# Designing a minibinder for RimM

The target is ribosome maturation factor RimM from Micrococcaceae.

Target sequence: MQLQVARIGKPHGIRGEVTVQVLTDAPAERFVAGTEFVVEPASSGPLTVRSARWNKDILLLGFEEVADRNAAELIRGAKLFIVTEDLDEDDDEGWYEHELLGLQARVGSQVVGKVAALNTMPAQDLLVVETGDGKEILIPFVDEIVPEVNIEAGYILITPPAGLFEINDDAEPAEGSAE

Starting binder sequence: RYRLRLDAEESIEAMREMADDPEYQPYIFIYFATIYVFKKDKELKKEAKRVYNELEKRGPNKKQLKLAYKYAKLARQ

A model of the two together, with the target as the first chain:
Amino acid sequence: MQLQVARIGKPHGIRGEVTVQVLTDAPAERFVAGTEFVVEPASSGPLTVRSARWNKDILLLGFEEVADRNAAELIRGAKLFIVTEDLDEDDDEGWYEHELLGLQARVGSQVVGKVAALNTMPAQDLLVVETGDGKEILIPFVDEIVPEVNIEAGYILITPPAGLFEINDDAEPAEGSAE
Amino acid sequence: RYRLRLDAEESIEAMREMADDPEYQPYIFIYFATIYVFKKDKELKKEAKRVYNELEKRGPNKKQLKLAYKYAKLARQ
Repeated sequence: MQLQVARIGKPHGIRGEVTVQVLTDAPAERFVAGTEFVVEPASSGPLTVRSARWNKDILLLGFEEVADRNAAELIRGAKLFIVTEDLDEDDDEGWYEHELLGLQARVGSQVVGKVAALNTMPAQDLLVVETGDGKEILIPFVDEIVPEVNIEAGYILITPPAGLFEINDDAEPAEGSAE
Repeated sequence: RYRLRLDAEESIEAMREMADDPEYQPYIFIYFATIYVFKKDKELKKEAKRVYNELEKRGPNKKQLKLAYKYAKLARQ
């Protein structure tokens, strides 16, 4: 079974890169150098990723088969598909944004705040935790800092680097002697 | 919509792809600086410093620079 993961947009630059409309929730996993897609129309394929880079919110792909702007224009509008059995073997650690918003934030057994927002970037996010004093702390959404997300119990567990939850202290830093 | 939690190494690689984009540099710096506190990787420190210097040189939004400065202090421990 084939799932569409992208639609080719306009050429970018002179070396065959194109913009793409991303149609997958796992772009970092799908657009990796060496990945070969099923292409519709078939005359535009096959296409094998040579490079993937983000320019702000726009994903730019280069393909082994597409060397210049003229070739890039010929694949405009093409649809990229993957075979679905490639999806079932991977273990995703992901949640929808609405599931994360409002979760209680804990350090150990201590409630330190709530997830008030996500600061989203093309491939990665920062969690915005609002503490009880109304301050906001930006936290990388990574395993080592956020080892547990429990939607059913309504919390995230944070193992913060030292000083993170004192980062907004103006009167006296938690470490007291820093600087 | 669907948001992923990566490990630190994967996150750093993703941030490197965007590290020269001025729109994201304040947040990329925050990622590098925060992860550096527990990884203590010398190359990560150099990358974080480069991004911070570029952010500071451009004269960005005062709010973004003030925010980045807080995380620079965190990373110096």

Every structure and outcome here is a computer prediction, and no binding has been measured.

## Candidate 1

Which better describes the M18→Y variant: a stronger or a weaker binder than the reference, our best design so far?

Prediction: Neither; it binds about equally. In the binder's first helix, methionine rests on target M121 and P122. Tyrosine keeps P122 and trades M121 for A123, apparently an even exchange. The starting design remains the reference.

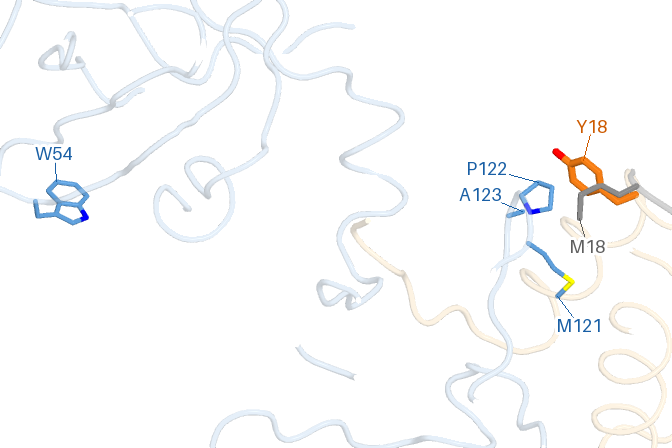
M18→Y beside target M121, P122 and A123, with the old side chain gray, the new one orange and target residues blue. Only one of the repeated predictions is pictured each time, with dashes for its possible hydrogen bonds; the description keeps to bonds found in a majority of the models.

## Candidate 2

Is Y24→W deleterious to binding?

Prediction: No, it is roughly neutral. Both rings, in the binder's second helix, lie against target M121 and P122. The larger one finds no new partner, so Y24 stays.

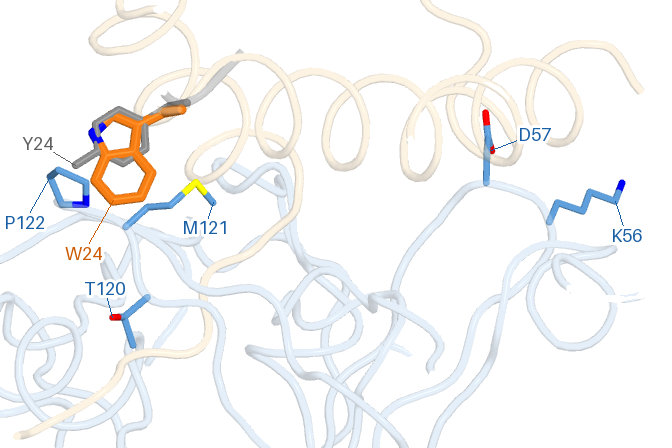
Y24→W near target T120, M121 and P122.

## Candidate 3

Which direction does affinity move with L4→P, R5→P, I35→T and R50→K?

Prediction: Downward. Binder R5, just past the opening strand, forms salt bridges with target E93 and D143 and hydrogen bonds to the target backbone. Proline keeps only nonpolar contact with target W95, F141 and V142. Binder R3 also loses its backbone bond to target W95.

Prolines lack a backbone NH and may disrupt this strand pairing. Positions 35 and 50 make no lasting contact either way, but no replacement is isolated.

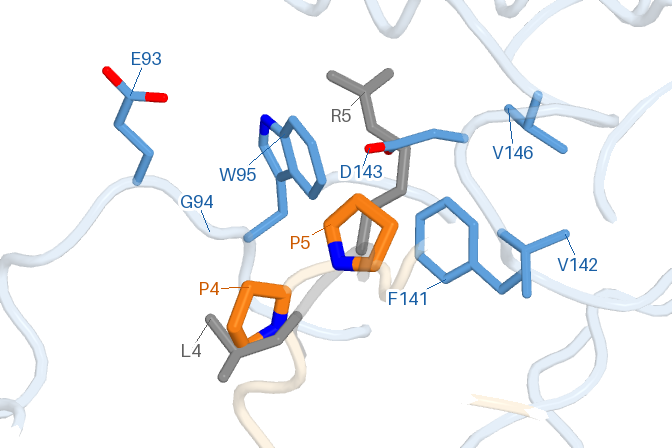
R5→P and L4→P near target E93, W95, F141 and D143.

## Candidate 4

Where does the variant with R3→W, R5→F, D7→Y and Y24→M land relative to the reference?

Prediction: Far below it, with no reliable binding position. Binder R3 had paired with target D125, and R5 with E93 and D143. Aromatic rings cannot replace those salt bridges, which is a plausible cause. The replacements at D7, which only grazed the target, and Y24, which lay on target M121 and P122, may contribute.

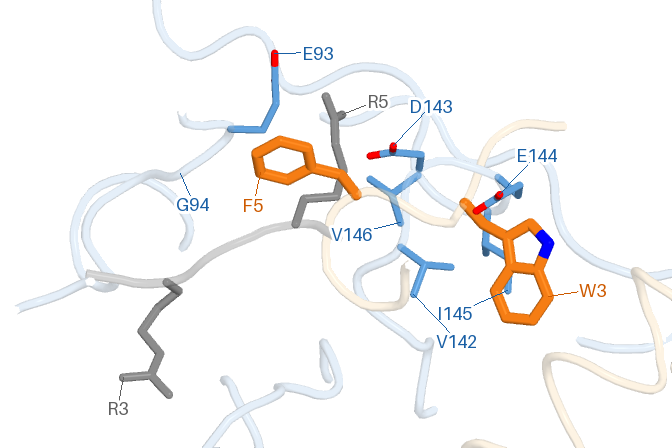
R3→W and R5→F laid onto the reference pose, near target E93, D143 and E144.

## Candidate 5

Does R1→P make a stronger binder or a weaker one?

Prediction: A stronger one. The binder's first residue makes the same backbone hydrogen bond to target E97 before and after, so the contacts do not explain the gain. Proline may steady the end of the chain. This candidate becomes the reference.

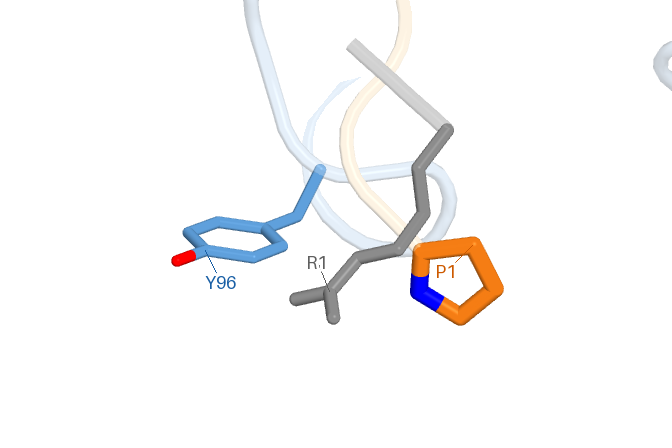
R1→P beside target Y96.

## Candidate 6

Is the combination of R3→K, L4→E, R5→I and K70→E deleterious?

Prediction: Yes, severely, and the binder docks differently. Positions 3 and 5 lose all steady contact, including their salt bridges, while E4 only brushes target V142. In the fourth helix, E70 gives up target I167 and N168 for I137 and a salt bridge with K135.

Together, these replacements remove positive charge and add negative charge, which probably suits this acidic surface poorly.

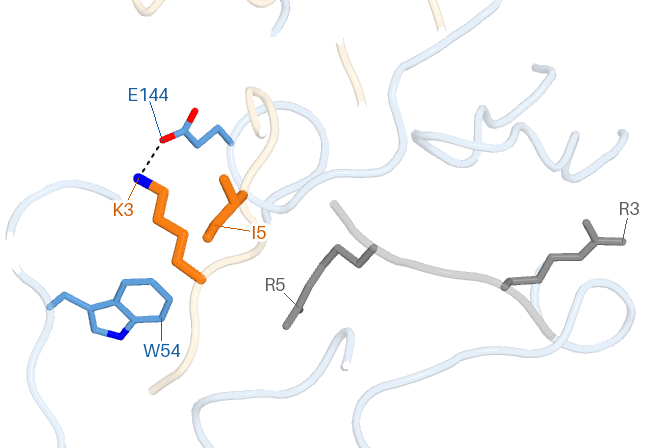
R5→I and R3→K, with the old binder laid onto the new pose, near target W54 and E144.

## Candidate 7

Which way does affinity go with R5→Y, D7→Q, V37→L and Y71→F?

Prediction: Sharply downward, with no dependable pose. Tyrosine cannot supply the charge of binder R5, and phenylalanine lacks the hydroxyl with which binder Y71 can bond to the backbone of target L138. Either loss could matter, as could disturbing D7 against target D143 or V37 against target P161.

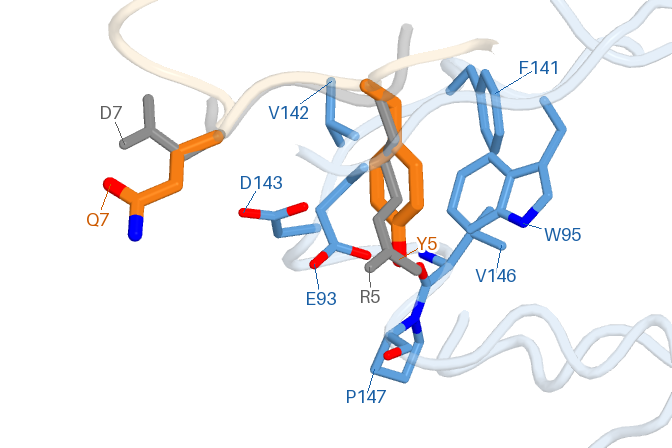
R5→Y and D7→Q laid onto the reference pose, near target E93, W95 and D143.

## Candidate 8

Where do D7→Y, A14→L, Y27→F and Y31→M place the design relative to the reference?

Prediction: Far below it, in a shifted pose. In the second helix, M31 still touches target Q124, L126 and P140 but loses the tyrosine's hydrogen bonds, and F27 loses target N119. L14 settles against target A123, while Y7 leaves D143. The binder's first residues also lose their bonds to target E97 and G94, so the damage seems to spread beyond the replaced sites.

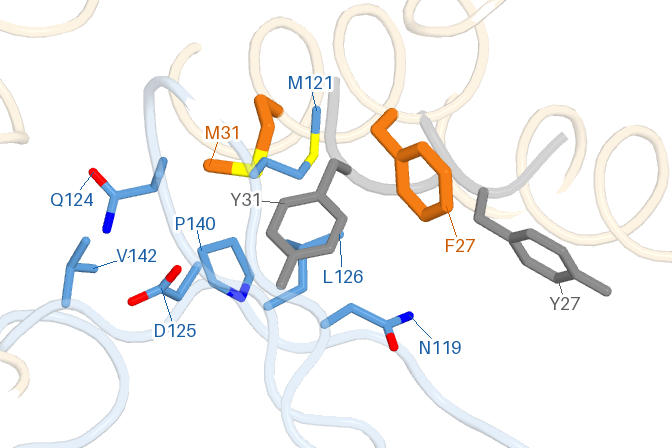
Y31→M and Y27→F near target N119, M121, Q124, L126 and P140.

## Candidate 9

Is the variant with R5→K, A14→R, T34→I and V37→A a stronger binder than the reference, or a weaker one?

Prediction: A stronger one. Lysine preserves the salt bridges with target E93 and D143 and still lies along W95, F141 and V142. R14 reaches target A123, which alanine only grazed. I34 adds target L164 to threonine's contacts with P140 and P161, and the smaller A37 still meets P161.

Keeping the charge while filling a nonpolar patch may explain the gain, though no single replacement can take the credit. Binder Y31 loses its hydrogen bonds to target Q124 and D125, so those appear dispensable. All four replacements enter the new reference.

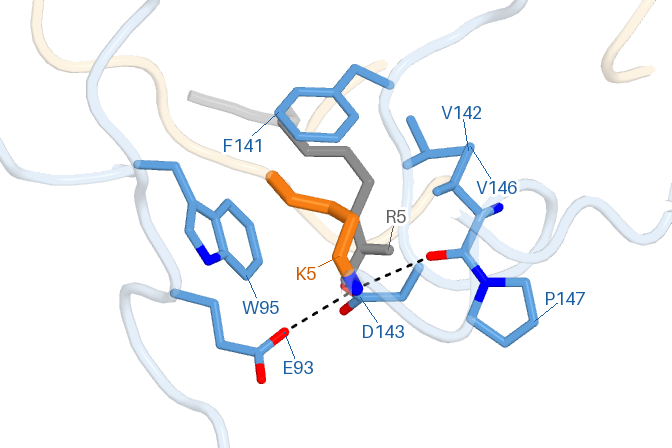
R5→K among target E93, W95, F141, V142 and D143.

## Candidate 10

Is Y71→N deleterious to binding?

Prediction: Yes, severely; no convincing complex forms. From the binder's fourth helix, tyrosine nestles against target L138, L164 and I167 and hydrogen bonds to the L138 backbone. Asparagine is probably too short and polar to do either job. Because this replacement comes alone, the loss traces directly to position 71.

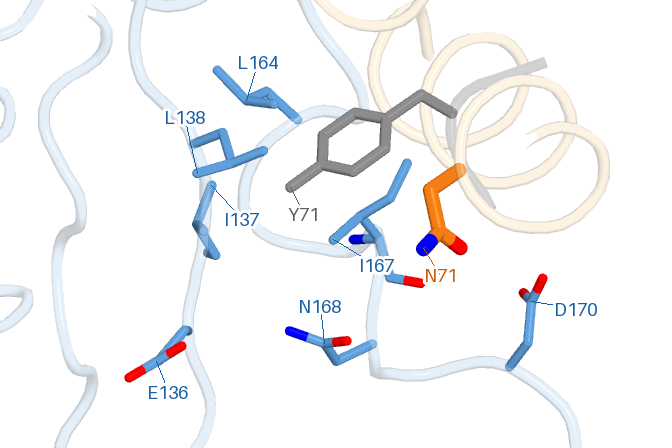
Y71→N laid onto the reference pose, near target L138, L164 and I167.

## Candidate 11

Which direction does affinity move with K5→Y, L6→N, A8→Y and S11→M?

Prediction: Steeply downward, and the pose shifts. Y5 forms backbone bonds with target F141 and D143 but has no salt bridges. N6 loses leucine's hold on target Q124 and D143, Y8 loses V142 and E144, and M11 moves from Q124 to V142. Binder Y2 now bonds to target W95 instead of G94, suggesting that the opening strand has slipped out of register.

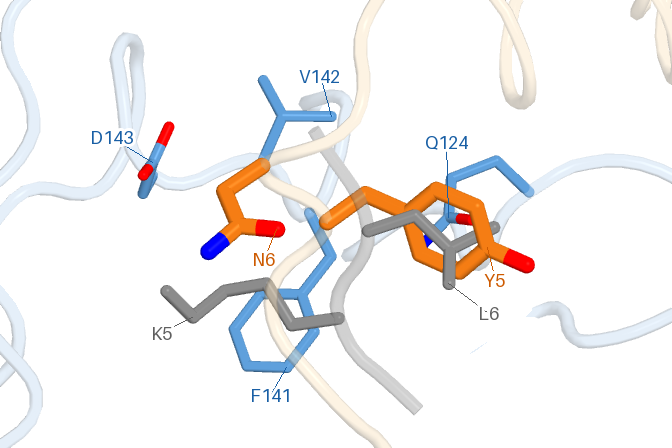
K5→Y and L6→N, with the old binder laid onto the new pose, near target Q124, F141 and D143.

## Candidate 12

Where does the variant with R14→W, E23→Q, A37→H and K70→Y land?

Prediction: Far below the reference, with the binder displaced. W14 keeps target A123 and adds G9, T19, V20 and Q21. H37 stays on target P161, Y70 trades a bond to target N168 for one to the L164 backbone, and position 23 remains uninvolved.

Meanwhile, binder L4 and L6 release target Q124, and D7 loses its bond to D143. The new contacts may come at the price of a poorer overall fit.

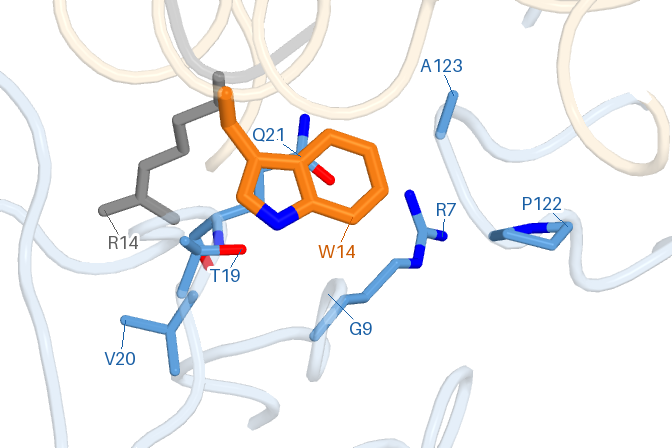
R14→W, with the old binder laid onto the new pose, near target T19, V20, Q21 and A123.

## Candidate 13

Does L4→Y give a stronger binder or a weaker one?

Prediction: Neither; binding is about the same. This strand position loses its contact with target D25 but keeps its hydrogen bond to target Q124. That bond uses the binder's backbone, which may explain why either side chain serves. L4 is retained.

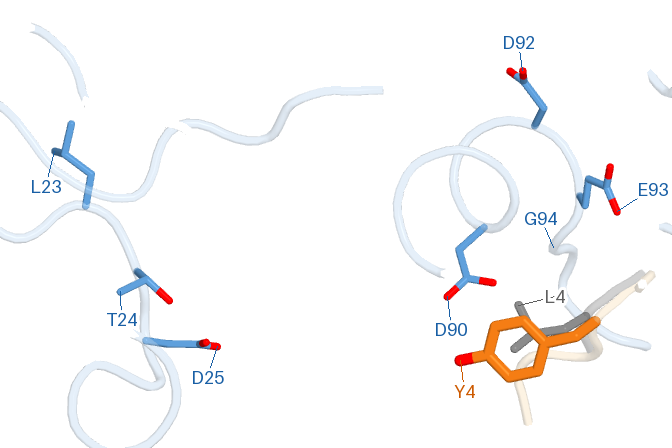
L4→Y near target D25, E93 and G94.

## Candidate 14

Is I35→E deleterious?

Prediction: No, it is essentially neutral. Isoleucine in the second helix touches target P140, whereas glutamate loses that contact and sits near the like-charged target E144. Binder K5 also loses its salt bridge to target D143 while gaining a bond to the P147 backbone. The contacts do not clearly explain why so little changes. The reference keeps I35.

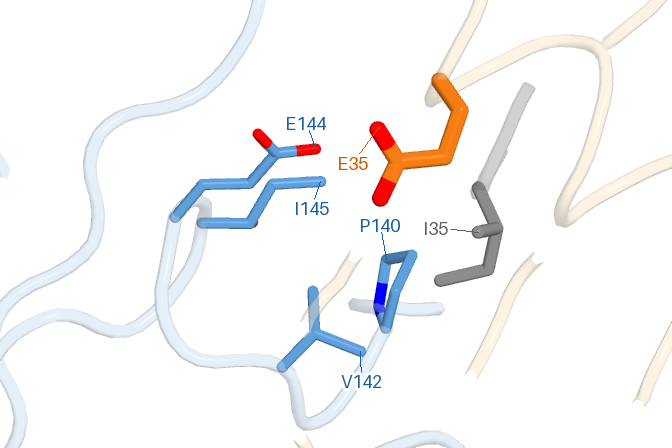
I35→E near target P140, V142 and E144.

## Candidate 15

Which way does affinity move with F32→K, A33→Y, I34→T and I35→V?

Prediction: Far downward, and no trustworthy pose emerges. I34 had covered target P140, P161 and L164, and I35 touched P140. Yet the starting design docked with T34, and position 35 tolerated glutamate. Binder F32 and A33 make no regular target contact, so adding charge and bulk there may instead upset the binder's own fold.

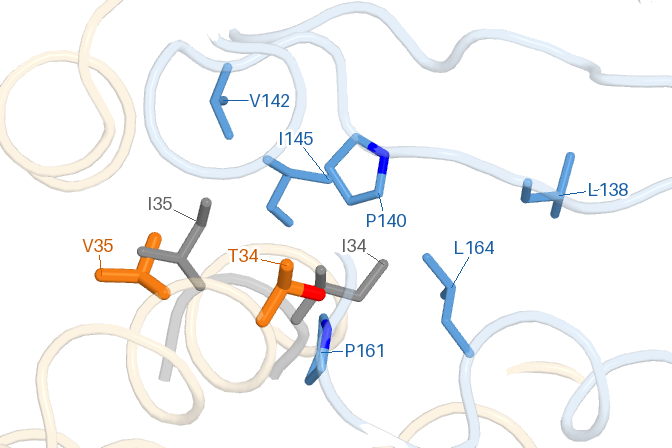
I34→T and I35→V near target P140, P161 and L164.

## Candidate 16

Where does D7→E land relative to the reference?

Prediction: About on par. In the loop before the first helix, aspartate bonds through its backbone to target D143 and lies near E144. Glutamate loses that bond and lies near D143. Either way, an acid faces an acid, so the extra length probably offers nothing. D7 stays.

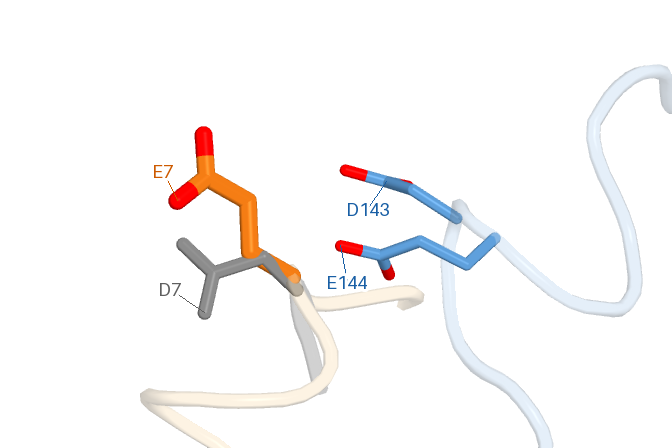
D7→E beside target D143 and E144.

## Candidate 17

Is the variant with Y2→W, L4→M, A8→P and Y27→L a stronger binder or a weaker one?

Prediction: A weaker one. W2 still lies along target G94, W95 and Y96 but loses the hydrogen bond to G94. M4 loses target D25 and Q124. P8 has no backbone NH and drops the bond to target E144, while L27 keeps target M121 and L126 but loses N119 and L138. A new salt bridge from binder K39 to target E144 apparently cannot offset these losses.

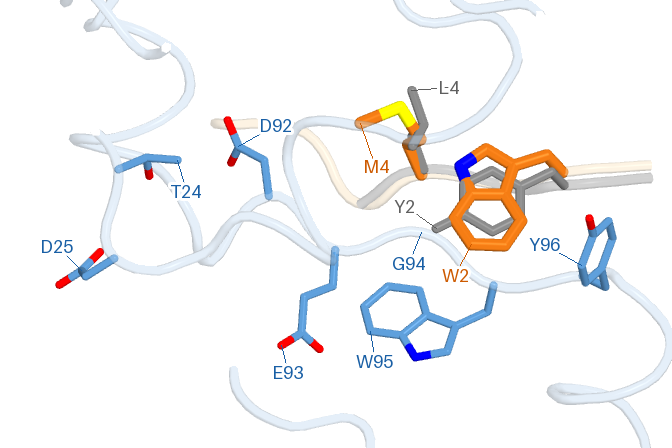
Y2→W and L4→M near target D25, G94, W95 and Y96.

## What RimM wants from a binder

The best design is candidate 9, which carries R1→P, R5→K, A14→R, T34→I and V37→A and is predicted to bind more strongly than the starting design.

Final binder sequence: PYRLKLDAEESIERMREMADDPEYQPYIFIYFAIIYAFKKDKELKKEAKRVYNELEKRGPNKKQLKLAYKYAKLARQ

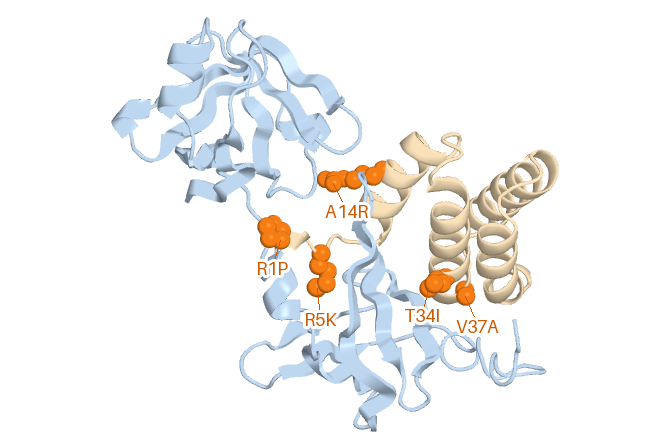
The final complex, with the target pale blue, the binder pale orange and side chains that differ from the start shown as orange spheres.

The predictions favor an opening segment whose backbone pairs with target E93 to E97 and continues past D143 and E144. It works best with proline at binder position 1, alongside Y2 and long, positive side chains at 3 and 5: arginine facing target D125, and lysine or arginine between E93 and D143. Every candidate without a positive charge at 5 fares worse, although each has other replacements too.

They also favor nonpolar coverage by the helices. Binder Y27 and Y31 cover the patch around target L126, L138 and P140, and I34 with a small A37 fits beside target P161. The clearest single requirement is at binder position 71, where tyrosine offers both a ring for target L138, L164 and I167 and a hydroxyl for the L138 backbone.

Binder positions 4, 7, 18, 24 and 35 each tolerate the single replacement tried, without a predicted gain. The predictions argue against a short polar residue at 71 and, less directly, against prolines within the paired segment, loss of its positive charges, and bulky additions that may shift the binder from its pose.